Fitting an antibody to a charged and greasy patch of a DUF35 protein

A protein surface that mixes charges with exposed hydrophobic groups sets a binder two tasks at once. It has to cover the greasy parts while giving each polar group it buries a substitute for the water it displaces. Our target, a bacterial DUF35 domain-containing protein, presents such a surface, built mostly from strands and loops, and our binder is an antibody Fv. All the structures and binding outcomes here are computed rather than measured.

Target sequence: MSDQLDFPVPKDPDEHTYKGFFDGLQKKILRARQCCSCGQWQWPPHRFCSQCQSTEFDWHDIPHRGIVYSYTVMHRAFRDYFADKLPYGVVIVEAGPVHISGRFIGNPASLACGMPVGIAWDDLATKGASPAWQAV

Starting Fv: VH: QVQLVQSGAEVKKPGASVKVSCKASGYKFLAYDINWMRQAPGQGLEWMGWIFPYLRKITYADKFQGRVTFTLDTSISTAYMELSRLRSDDTAVYYCARNAESGYFPGYWGQGTLVTVSS VL: DVVMTQSPLSLPVTLGQPASISCRSSQSLVDKYGVNQLHWYLQKPGQSPQLLIYLASNRASGVPDRFSGSGSGTDFTLKISRVEAEDVGVYYCMQTLQTPYTFGQGTKLEIK

Binder residues carry the label VH or VL, and numbering runs sequentially along each chain instead of following an antibody scheme. At the start, VH Lys28 and VH Asp33 form salt bridges with target Glu94 and Arg65, respectively. CDR-H3 lies along the target from Asp61 to Arg65, while VL covers target Lys28, Ile29 and Trp121. Each design is made from, and compared with, the best one so far, which we call the template.

The first design combines VH Y104D/VL N58D. In the template, VH Tyr104 in CDR-H3 rests against target Arg65, and VL Asn58 in CDR-L2 against target Ile29. In terms of predicted binding, the pair is a step backward. No reliable pose emerges, so the new contacts are unknown. Aspartate is costly to strip of water and may be a poor substitute at either packing site.

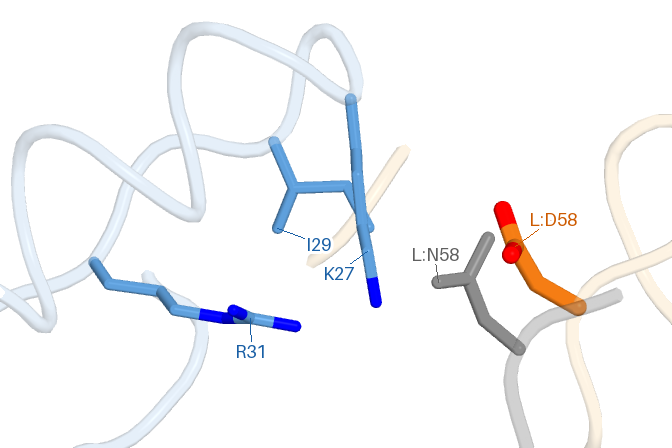
VL N58D near target Lys27, Ile29 and Arg31, with the old side chain in gray, the new one in orange and target residues in blue. Each close-up shows one of several predicted models, with close polar atoms joined by dashes; the text counts only contacts that most of the models share.

Next is VH S102N in CDR-H3. The serine sits against target Asp61 and hydrogen bonds to it, with a further backbone hydrogen bond to target His64. With asparagine there, the Fv is expected to bind more loosely, and its placement is uncertain. The space probably suits a small hydroxyl better than a longer amide.

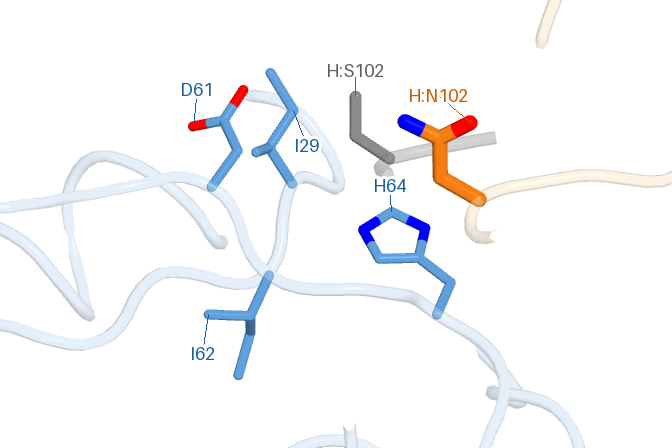
VH S102N with target Ile29, Asp61, Ile62 and His64.

VH A31Q lengthens a CDR-H1 alanine that only grazes target Arg65. The computed effect is highly favorable, and this design becomes the template. The glutamine hydrogen bonds to the backbone of target Gly96, as VH Lys28 now does too, and VH Ser102 settles against target His64. A longer side chain apparently reaches surface that a methyl group leaves unused.

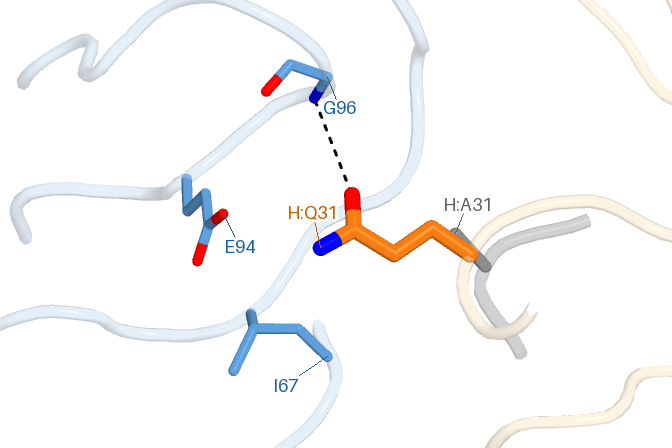
VH A31Q with target Ile67, Glu94 and Gly96.

VH Y104R puts arginine in place of the ring lying against target Arg65. Once it is introduced, the modelled interaction weakens greatly, leaving no dependable pose. Lost packing or the meeting of two positive charges could be costly in this particular template, but the contacts do not settle the cause.

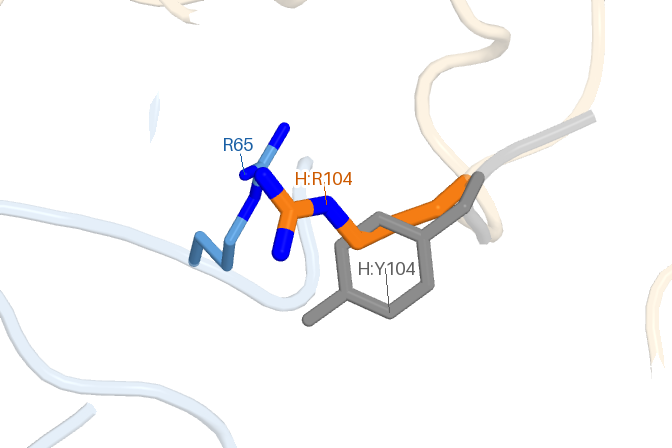
VH Y104R beside target Arg65, laid onto the template's pose.

VH E101K/VL Y33A changes both chains. VH Glu101 in CDR-H3 lies across target Asp61, Ile62 and Pro63 and pairs backbone to backbone with target His64. VL Tyr33 in CDR-L1 leans on target Trp121, with a hydrogen bond to target Gln134 and a backbone one to target Lys28. Predicted binding worsens sharply, and the complex is poorly defined. Either the charge reversal or the missing ring could be responsible.

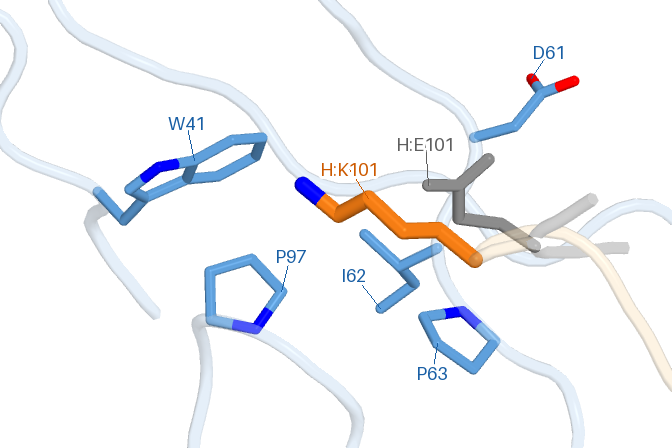
VH E101K with target Trp41, Asp61, Ile62, Pro63 and Pro97.

VH L55F/VL Y54F introduces two phenylalanines. VH Leu55 in CDR-H2 touches target Pro116, while the framework residue VL Tyr54 covers target Ile29 and hydrogen bonds to target Asp61. The pair makes computed binding much weaker, with no trustworthy structure to inspect. Phenylalanine lacks the hydroxyl for that hydrogen bond, though crowding by the new VH ring is also possible.

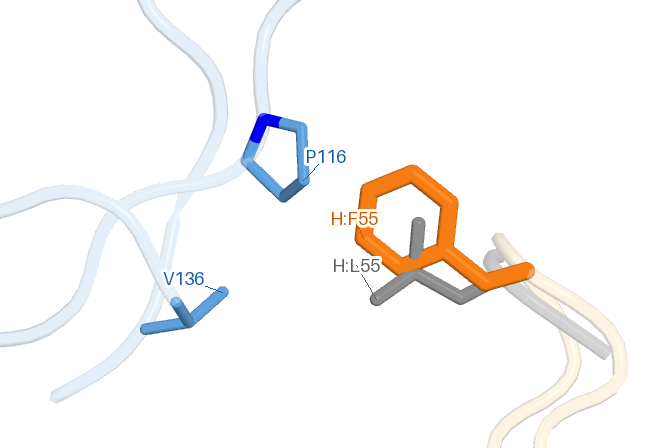
VH L55F with target Pro116 and Val136, laid onto the template's pose.

VH N99W/VL Y54S enlarges a CDR-H3 residue that just brushes target Arg65 and shrinks the tyrosine serving target Ile29 and Asp61. For predicted binding, this is a long step backward, and no clear pose results. Serine keeps a hydroxyl but probably cannot reach as far, and tryptophan may not fit where asparagine does.

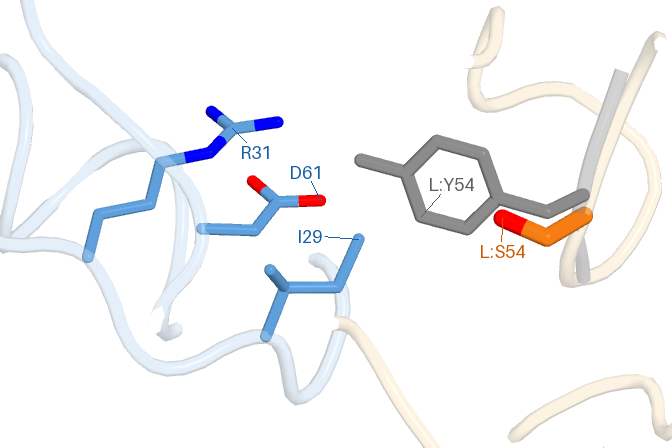
VL Y54S with target Ile29, Arg31 and Asp61.

VH Q31M/Y32F alters neighbors in CDR-H1: the glutamine bonded to the backbone of target Gly96 and the tyrosine resting on target Pro63. With both replacements, the Fv is expected to bind more tightly, and it becomes the template. VH Met31 lies along target Arg65, Gly66 and Ile67, and VH Phe32 keeps the proline contact. The hydrogen bonds to target Gly96, including the one from VH Lys28, are gone. Nonpolar packing seems to repay their loss, although the gain cannot be assigned to either replacement alone.

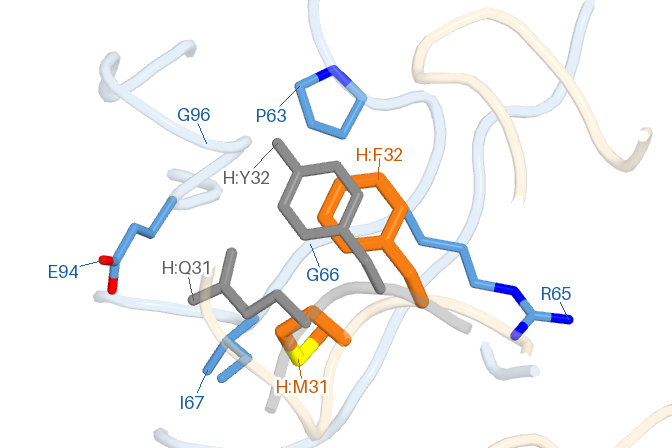
VH Q31M/Y32F with target Pro63, Arg65, Gly66, Ile67, Glu94 and Gly96.

VH K28E/S102V replaces the CDR-H1 lysine paired with target Glu94 and the serine bonded to target Asp61. The modelled effect is strongly unfavorable, and the Fv finds no convincing position. Glutamate would face a like charge, while valine would offer a carboxylate extra bulk and no hydroxyl. Both may contribute.

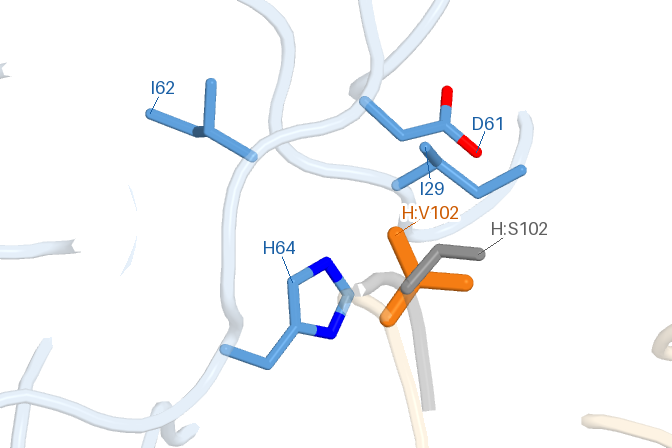
VH S102V with target Ile29, Asp61, Ile62 and His64.

VH K28V/VL Y33M puts aliphatic side chains in place of the lysine at target Glu94 and the tyrosine on target Trp121. Once they are in, the predicted interaction weakens markedly, and new contacts cannot be assigned. Valine cannot form the salt bridge, and flexible methionine may match the tryptophan less well than a flat ring does.

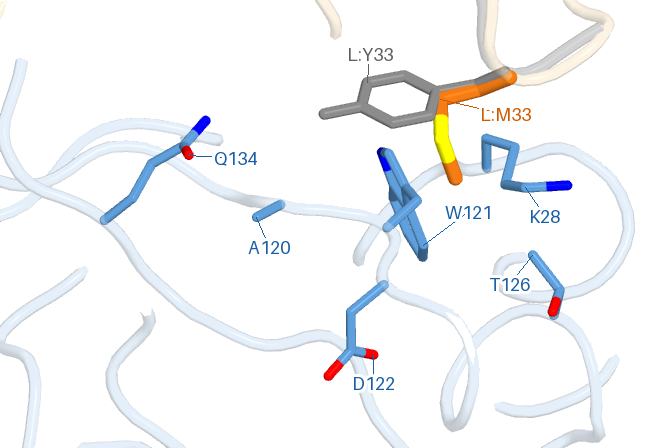
VL Y33M with target Lys28, Ala120, Trp121, Asp122, Thr126 and Gln134, laid onto the template's pose.

VH Y54I/Y104R replaces two tyrosines. VH Tyr54 in CDR-H2 contacts target Ile67 and Pro116 and hydrogen bonds to the backbone of target Gly114, while VH Tyr104 lies against target Arg65. Computed binding improves, and both replacements enter the template. VH Ile54 keeps the proline contact, VH Asn99 gains a hydrogen bond to target Arg65, and VH Ser102 shifts its packing from target Asp61 to Ile29.

VH Arg104, however, sits close to the like charge of target Arg65, and the same replacement does badly on its own in an earlier template. The contacts do not fully explain the reversal. Perhaps the changes in CDR-H1 and CDR-H2 let CDR-H3 settle differently, but nothing shows that the arginine itself helps.

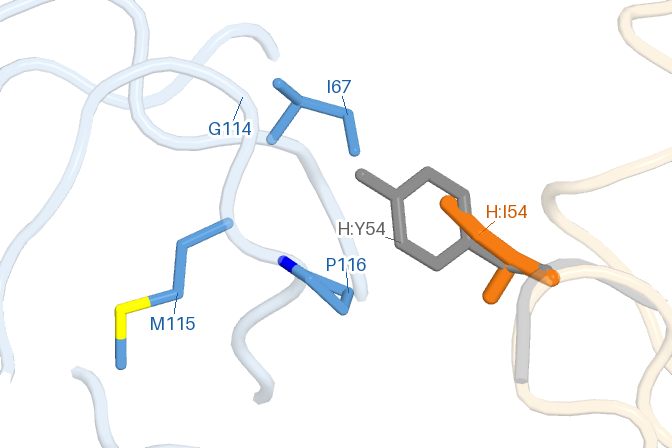
VH Y54I with target Ile67, Gly114, Met115 and Pro116.

VL Y33Q/Y54W exchanges the tyrosine on target Trp121 and the one spanning target Ile29 and Asp61. This makes predicted binding far weaker and leaves the pose unresolved. Glutamine gives up an aromatic face, while tryptophan is larger than tyrosine and holds its hydrogen bond donor elsewhere, so either could spoil the fit.

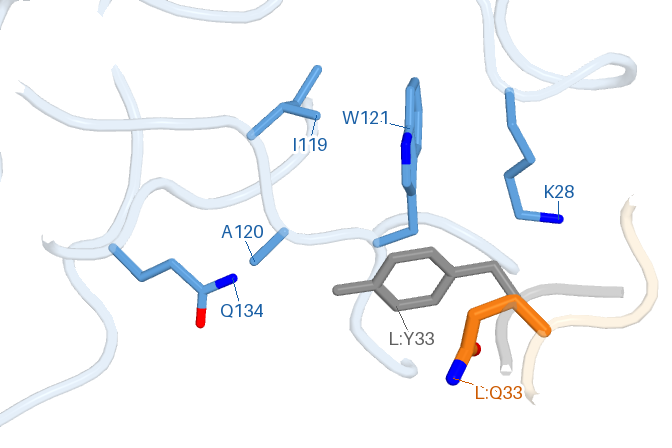
VL Y33Q with target Lys28, Ile119, Ala120, Trp121 and Gln134, laid onto the template's pose.

VH D33M/VL Y33H changes the CDR-H1 aspartate paired with target Arg65, along with the tyrosine on target Trp121. In terms of modelled binding, it is a major setback, without a reliable structure. Removing the acid could leave target Arg65 and VH Arg104 without a nearby countercharge, though histidine's smaller, more polar ring may also matter.

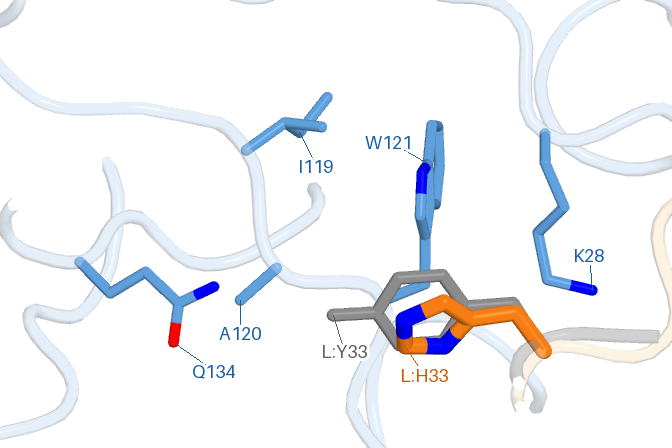
VL Y33H with target Lys28, Ile119, Ala120, Trp121 and Gln134, laid onto the template's pose.

VH E101M/VL N58Y replaces the glutamate lying over target Asp61, Ile62 and Pro63, and an asparagine that now only skims target Lys27, Ile29 and Arg31. This variant is expected to bind far more loosely, and its contacts are uncertain. Methionine could in principle keep both the packing and the backbone bond to target His64, so the lost charge or the tyrosine's bulk may be the cause.

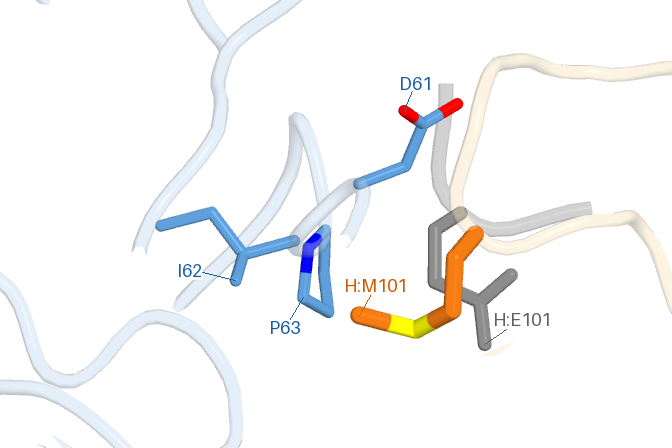
VH E101M with target Asp61, Ile62 and Pro63, laid onto the template's pose.

VH K28N changes only the lysine that pairs with target Glu94. The computed effect is roughly neutral, and the template stays. Asparagine makes no lasting target contact. VH Ser102 also loses its hold on target His64, and VL Tyr54 its packing on target Ile29. The contacts do not explain why these losses cost so little, though salt bridges often add little when water competes for both partners.

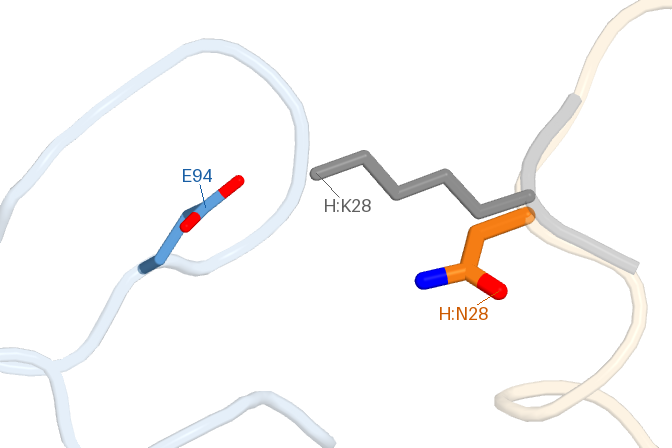
VH K28N with target Glu94.

The best design overall is therefore the starting Fv with VH A31M/Y32F/Y54I/Y104R. It is predicted to bind far better than the start, and its interface is modelled with confidence.

Final Fv: VH: QVQLVQSGAEVKKPGASVKVSCKASGYKFLMFDINWMRQAPGQGLEWMGWIFPILRKITYADKFQGRVTFTLDTSISTAYMELSRLRSDDTAVYYCARNAESGRFPGYWGQGTLVTVSS VL: DVVMTQSPLSLPVTLGQPASISCRSSQSLVDKYGVNQLHWYLQKPGQSPQLLIYLASNRASGVPDRFSGSGSGTDFTLKISRVEAEDVGVYYCMQTLQTPYTFGQGTKLEIK

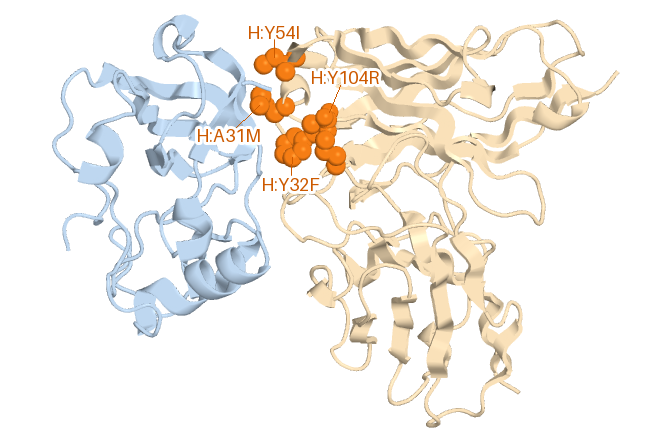
The whole final complex, with the target in pale blue, the binder in pale orange and side chains that differ from the start as orange spheres.

The predictions favor a binder that surrounds a few polar contacts with nonpolar packing. At VH position 31, they prefer a side chain long enough to reach the target, with methionine beside VH Phe32 the best combination tried for covering target Pro63, Gly66 and Ile67. VH Ile54 serves on target Pro116, although it is tested only alongside VH Arg104. Target Arg65 is met by the acid of VH Asp33, the amide of VH Asn99 and the ring of VH Phe52. Target Asp61 takes hydrogen bonds from VH Ser102 and VL Tyr54, with VH Glu101 lying alongside, and VL Tyr33 offers an aromatic face to target Trp121.

The predictions argue against enlarging VH Ser102 or adding VH Arg104 in isolation. They also favor keeping VH Asp33, VH Glu101, VL Tyr33 and VL Tyr54, though that evidence comes entirely from paired replacements, whereas the charge on VH Lys28 appears dispensable. On this evidence, the most promising approach is to preserve the partners of target Asp61, Arg65 and Trp121 and adjust the packing in CDR-H1 and CDR-H2.